The target is a putative toxin-antitoxin system toxin component of the PIN family, from Bacteria candidate phyla.

Target sequence: MRIVLDTNQHISAIIRPNGHPAQIVKLWRIGLIELAISPFILEEFEAVVHRPRIQEKNNLSDADIAEYLEVLGTSAVLVPGTITVNAVPDDPDDNIIIACAIEAEVDMIISGDQHLLSLGSYQGIPIVKAVDFLSSYILPH

Starting minibinder sequence: HYHLTKLAYLAFRGFKYFVKYMRANRKDEEYRKKALDYFYKFYNSVKDEKYKEKILKFIKVLE

All structures and binding effects described here are computed; none is measured.

Trial 1 makes Val19Asn in the binder's first helix, and predicted affinity decreases sharply. Val19 sits against target Pro39, Phe40 and Glu43, whereas the mutant cannot be placed reliably on the target. Burying an amide against proline and phenylalanine rings probably costs water interactions that nothing repays. The starting design remains the parent.

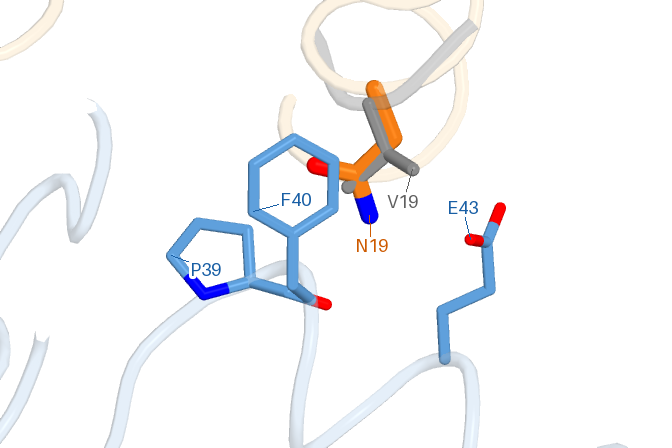
Val19Asn beside target Pro39, Phe40 and Glu43, with the old side chain gray, the new one orange and target residues blue. Dashes in these pictures mark polar contacts in a single prediction; the text goes by what most predictions agree on, which may be fewer bonds.

Trial 2, Phe15Gln, leaves predicted affinity about unchanged and is not kept. The glutamine holds on to target Pro39 and Leu42 but gives up the ring's contact with Leu78. In helix 3, binder Tyr51 gains a hydrogen bond to the backbone of target Ser75, while binder Lys54 trades its bond to target Ala76 for contact with Val77. These changes may roughly cancel.

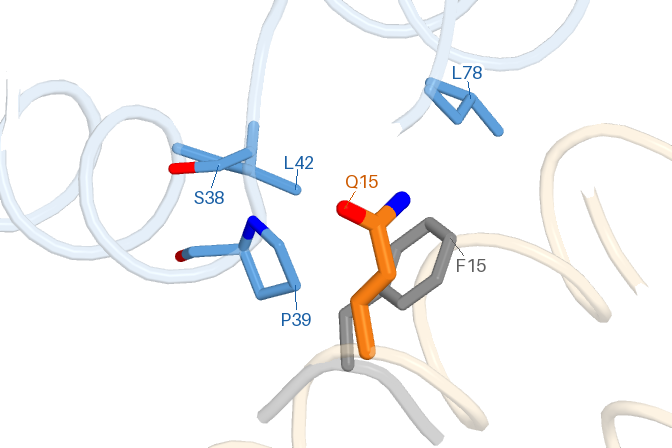
Phe15Gln with target Pro39, Leu42 and Leu78.

Trial 3 combines Thr5Ser and Lys57Gln, and the calculation favors the pair. Thr5, in the binder's N-terminal loop, hydrogen-bonds to target Glu70 through its backbone; serine keeps that bond and adds one from its hydroxyl. Gln57 only grazes target Leu78 and Pro80, where the lysine had no lasting contact. The new bond is a plausible cause, though this trial cannot separate the mutations. Both carry forward.

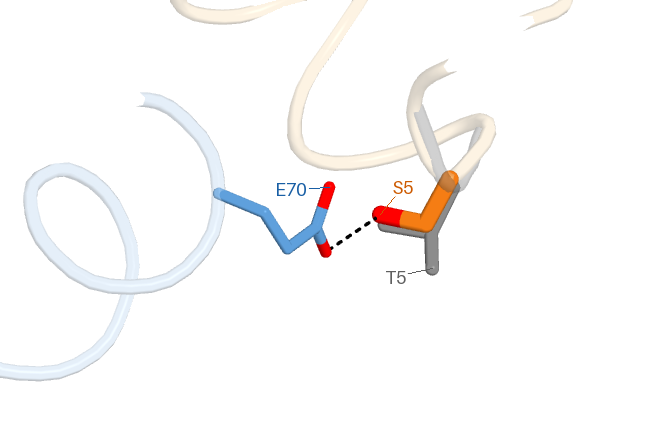
Thr5Ser with target Glu70.

In trial 4, Leu4Arg is predicted to destabilize the complex and is dropped. This loop leucine rests on target Ala66, while arginine finds no steady partner. A small nonpolar surface presumably offers little to a long, charged side chain.

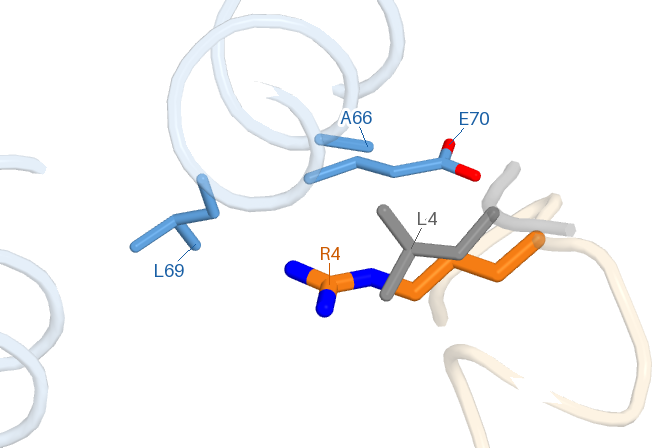
Leu4Arg near target Ala66, Leu69 and Glu70.

Trial 5 pairs Val19Gln with Tyr51Leu, and the result is expected to be a much weaker binder. The parent, which stays, has Val19 on target Pro39, Phe40 and Glu43, and Tyr51 lying against target Thr74 and bonding to its backbone. The mutant has no dependable binding mode. Another amide at position 19 recalls trial 1, but either mutation could contribute.

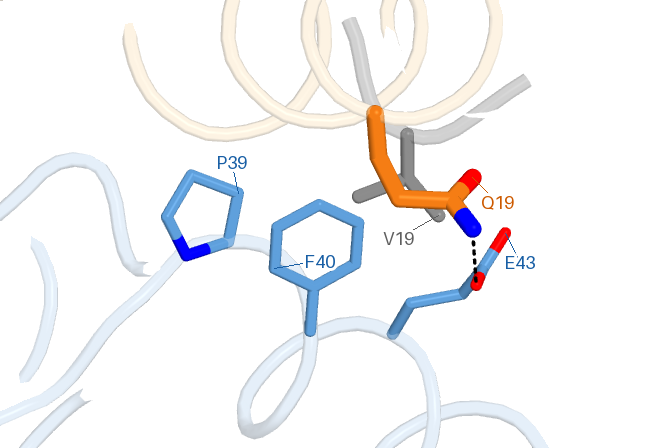
Val19Gln with target Pro39, Phe40 and Glu43.

With Phe15Leu in trial 6, predicted affinity decreases. Leucine reaches only target Pro39, losing Leu42 and Leu78, so Phe15 stays. Since glutamine retained target Leu42 and was tolerated, reach may matter more here than hydrophobicity alone.

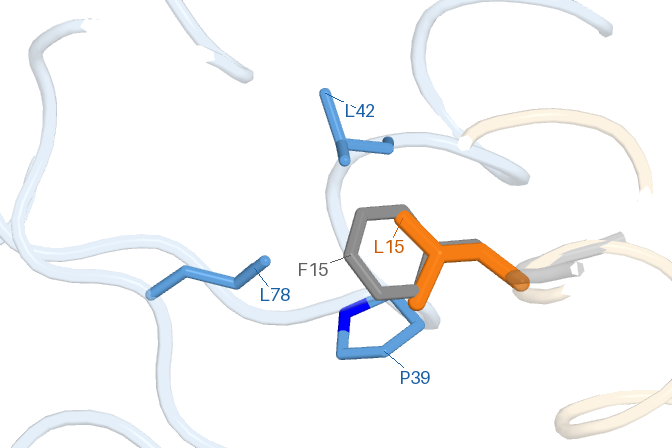
Phe15Leu with target Pro39, Leu42 and Leu78.

Trial 7, Ser5Ala with Met22Thr, is strongly disfavored by the calculation. Position 5 loses its side-chain and backbone bonds to target Glu70, and neighboring binder Leu4 leaves target Ala66, suggesting that the loop comes loose. In helix 1, the shorter Thr22 still meets target Phe40 but no longer reaches Thr82. Either loss could matter, and neither mutation is kept.

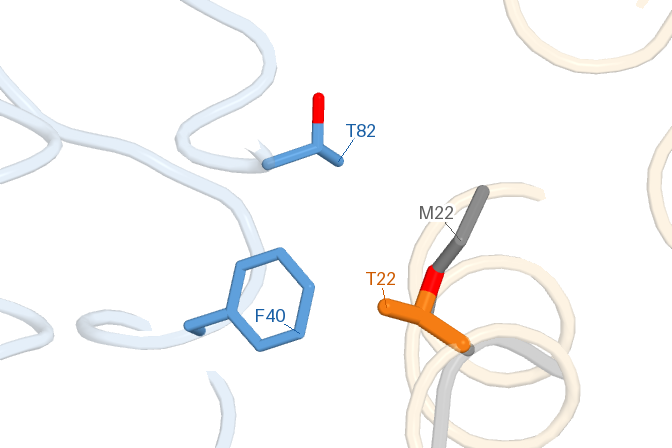
Met22Thr with target Phe40 and Thr82.

Trial 8 makes Leu4Phe, which is predicted to stabilize the complex. Where leucine touched only target Ala66, the ring also covers Leu69 and Glu70. Binder Phe12 and Phe18 additionally pick up target Glu70 and Phe40, respectively. A broad nonpolar face seems to suit this stretch of target helix, and Phe4 joins the parent.

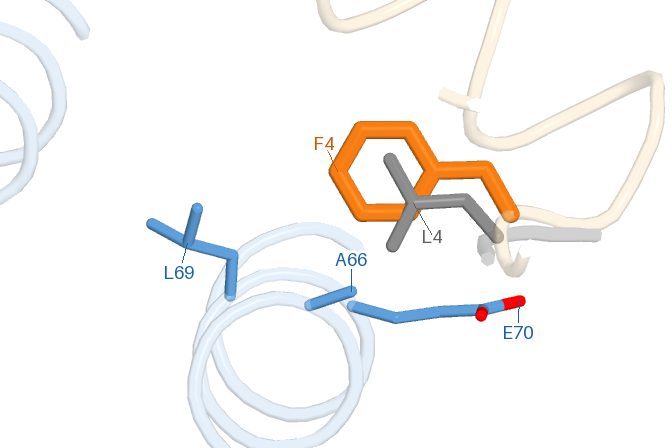
Leu4Phe with target Ala66, Leu69 and Glu70.

Trial 9 introduces Ala8Met and Phe15Lys, and predicted affinity decreases steeply. In the parent, Ala8 lies against target Glu70 and Phe15 against target Pro39, Leu42 and Leu78. No trustworthy arrangement emerges for the mutant, so crowding at position 8 and a buried charge at 15 are only possible explanations. The parent stands.

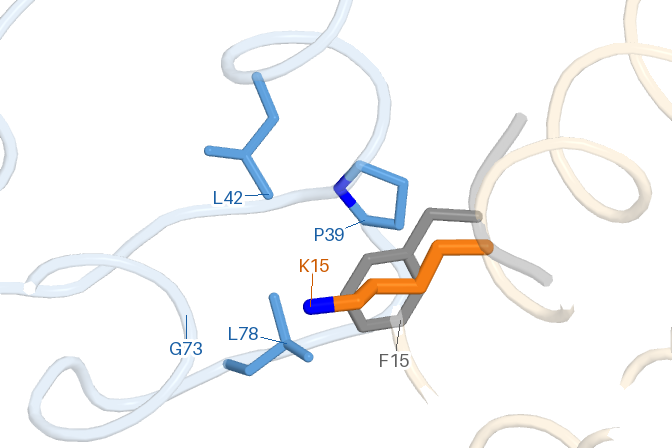
Phe15Lys with target Pro39, Leu42, Gly73 and Leu78.

In trial 10, Phe15Lys and Val61Ile together are predicted to destabilize the complex greatly, and both are discarded. Ile61 touches target Pro80 as valine did. Lys15 keeps the ring's partners and even bonds to the backbone of target Gly73. Around it, binder Phe12 moves from target Leu42 and Glu70 to Glu46, which also forms a salt bridge with binder Lys16, and binder Phe18 loses target Pro80. A charge in this nonpolar patch is the suspect shared with trial 9, although Lys15 is never tested alone.

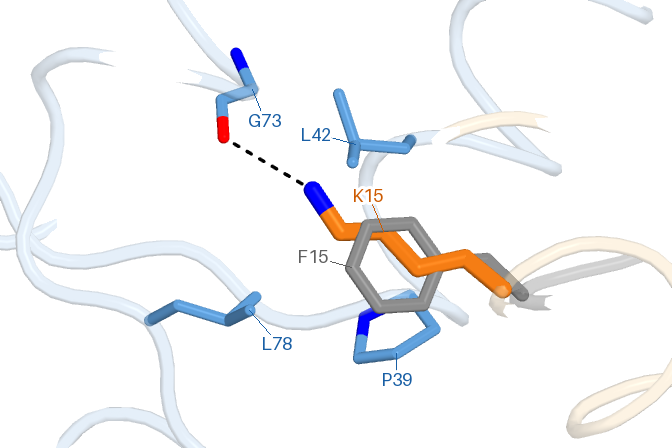
Phe15Lys among target Pro39, Leu42, Gly73 and Leu78.

Trial 11 is Lys54Gln, in helix 3, and predicted affinity increases. Lysine hydrogen-bonds to the backbone of target Ala76; glutamine instead lies against Val77 and bonds to the backbone of Leu78, farther along the same target loop. A neutral amide may be the better partner for this backbone. The gain comes even though binder Ala8 and Phe12 lose contact with target Glu70, and Gln54 is adopted.

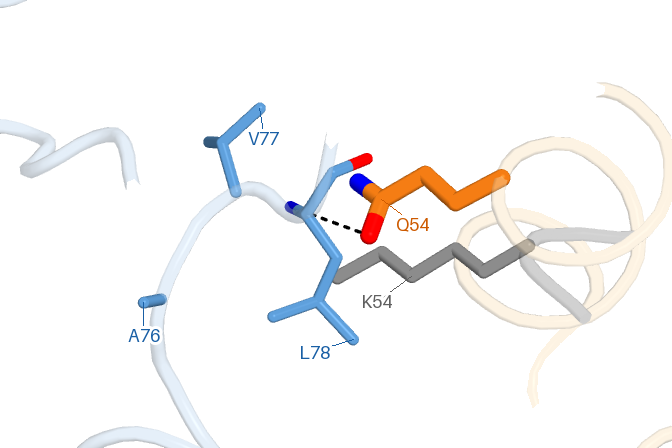
Lys54Gln with target Ala76, Val77 and Leu78.

Trial 12 combines His3Asn with the reversion Gln54Lys, giving what is expected to be a weaker binder. Lys54 merely brushes target Val77 and Leu78, without the backbone bond. Asn3 skims target Glu70, where histidine had no steady contact, and binder Tyr2 gains a hydrogen bond to target Glu46. The result agrees with trial 11, though Asn3 may contribute. The parent is retained.

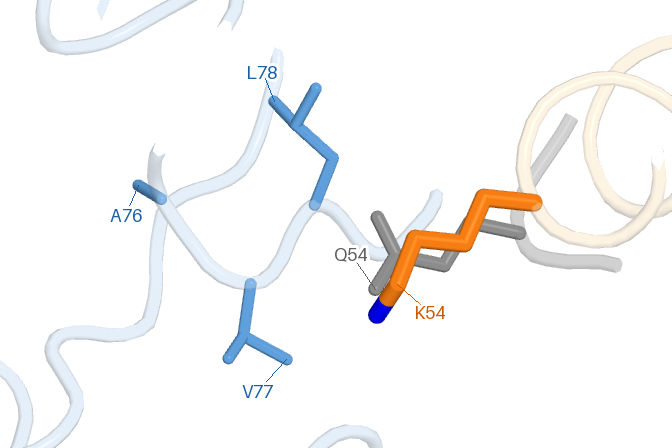
Gln54Lys with target Ala76, Val77 and Leu78.

Trial 13, the reversion Gln57Lys, makes essentially no difference to predicted affinity. Either side chain now leans on target Pro80, probably through its aliphatic portion. This points to Ser5 as the likelier source of the gain in trial 3. Gln57 stays.

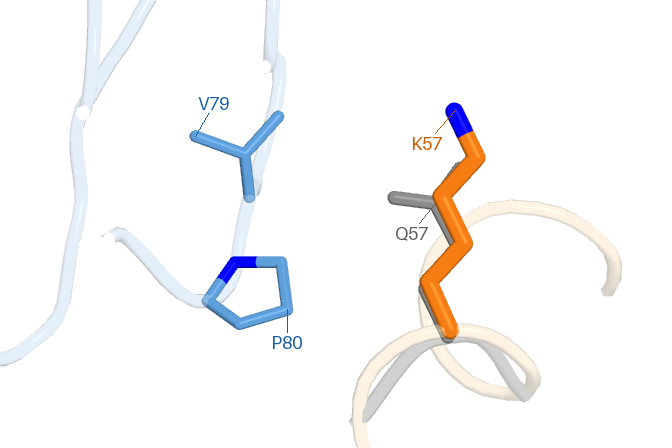
Gln57Lys with target Val79 and Pro80.

Trial 14 makes Met22Phe and Arg23Lys, and the calculation has no clear preference. Phenylalanine covers target Phe40 and Thr82 as methionine does, and lysine preserves the salt bridge to target Glu43. Each replacement appears to do the same job, and the parent is unchanged.

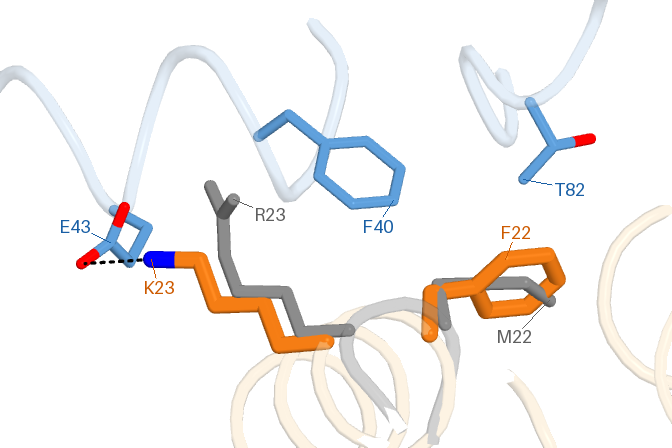
Met22Phe and Arg23Lys with target Phe40, Glu43 and Thr82.

With Arg13Gln and Arg23Lys in trial 15, predicted affinity holds about level. Binder position 13 has no steady target contact in either form, and Lys23 again pairs with target Glu43, suggesting that either positive side chain serves. Neither mutation carries forward.

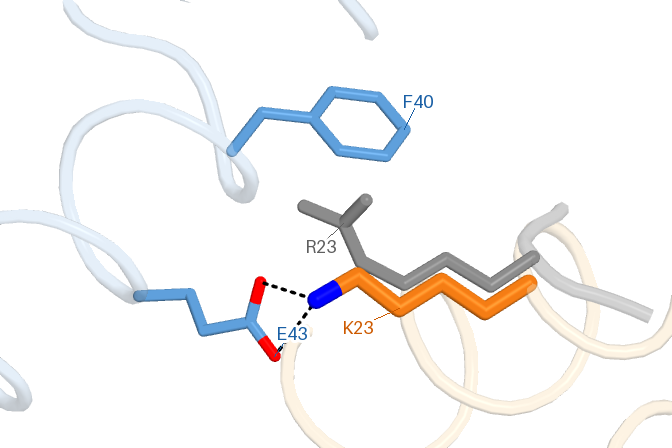
Arg23Lys with target Phe40 and Glu43.

Trial 16, Phe4Asp, is disfavored by the calculation. The ring's packing across target Ala66, Leu69 and Glu70 gives way to glancing contact with Glu70 and Thr74, and binder Tyr2 slips off target Ala66. Like arginine, aspartate probably fits this nonpolar surface poorly, and it may also repel target Glu70. Phe4 remains.

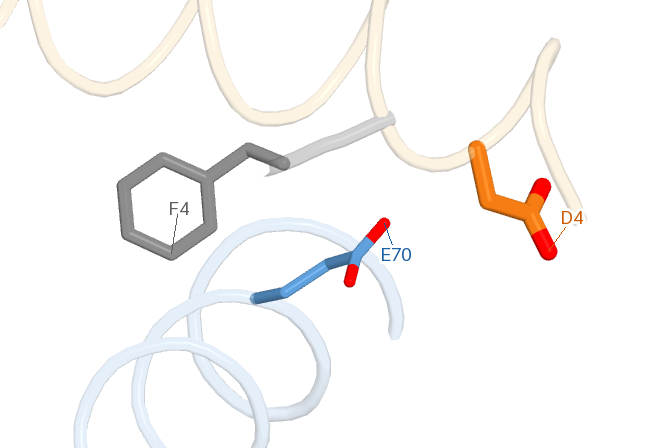
Phe4Asp near target Glu70, with the old binder laid onto the new pose.

Trial 17 brings together Ala11Gln and Tyr51Leu, which are predicted to stabilize the complex. Ala11 has no steady contact, but glutamine reaches from helix 1 to target Gly73 and hydrogen-bonds to its backbone, which glycine leaves accessible. Leu51 stays against target Thr74 while giving up the tyrosine's hydrogen bond and its contact with target Ser75. Binder Gln54 shifts its packing from target Val77 to Leu78, and binder Ala8 regains target Glu70. Neither mutation can be credited alone, but the tolerance of Leu51 here makes Gln19 the likelier problem in trial 5. Both are kept.

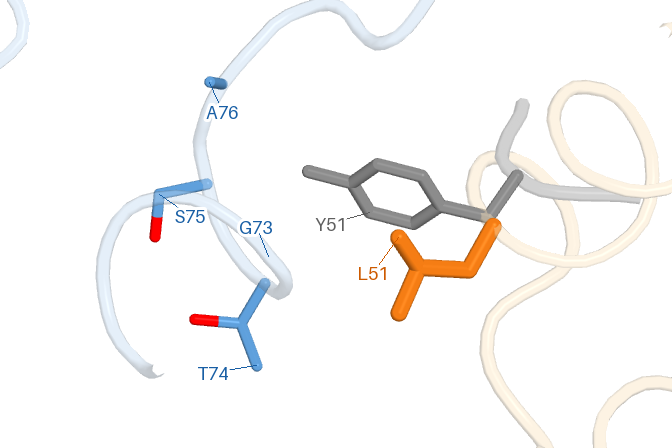
Tyr51Leu with target Gly73, Thr74, Ser75 and Ala76.

The best design overall carries Leu4Phe, Thr5Ser, Ala11Gln, Tyr51Leu, Lys54Gln and Lys57Gln. Its interface is modelled with confidence, and it is expected to be a much stronger binder than the starting design.

Final sequence: HYHFSKLAYLQFRGFKYFVKYMRANRKDEEYRKKALDYFYKFYNSVKDEKLKEQILQFIKVLE

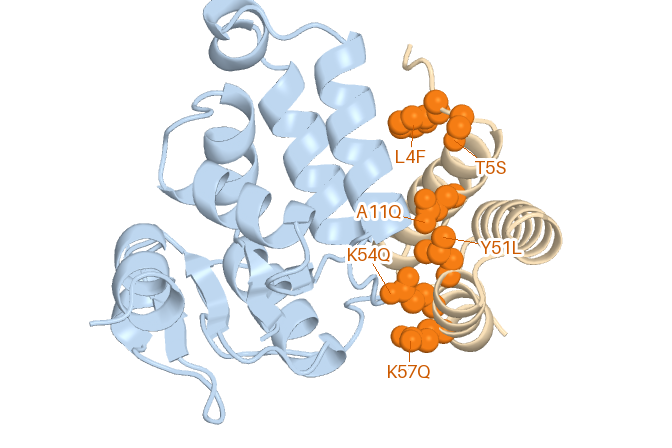
The final complex, with the target pale blue, the binder pale orange and side chains that differ from the start as orange spheres.

Against this target, the predictions favor a largely nonpolar core: binder Phe12, Phe15, Phe18, Val19, Met22, Phe58 and Val61 cover target Pro39, Phe40, Leu42 and the loop from Leu78 to Thr82. Position 19 fares best as valine, position 15 seems to need the reach of phenylalanine or glutamine, and position 22 accepts methionine or phenylalanine. In the binder's N-terminal loop, an aromatic ring at position 4 is preferred for covering target Ala66 and Leu69.

Around that core, the predictions favor polar side chains with definite partners: binder Ser5 for target Glu70, glutamine at 54 for the backbone of target Leu78, glutamine at 11 (tested only alongside Leu51) for that of target Gly73, and arginine or lysine at 23 for target Glu43. They argue against a charge at binder position 4, an amide at 19, leucine and probably lysine at 15, and removing the Ser5 hydroxyl while shortening Met22.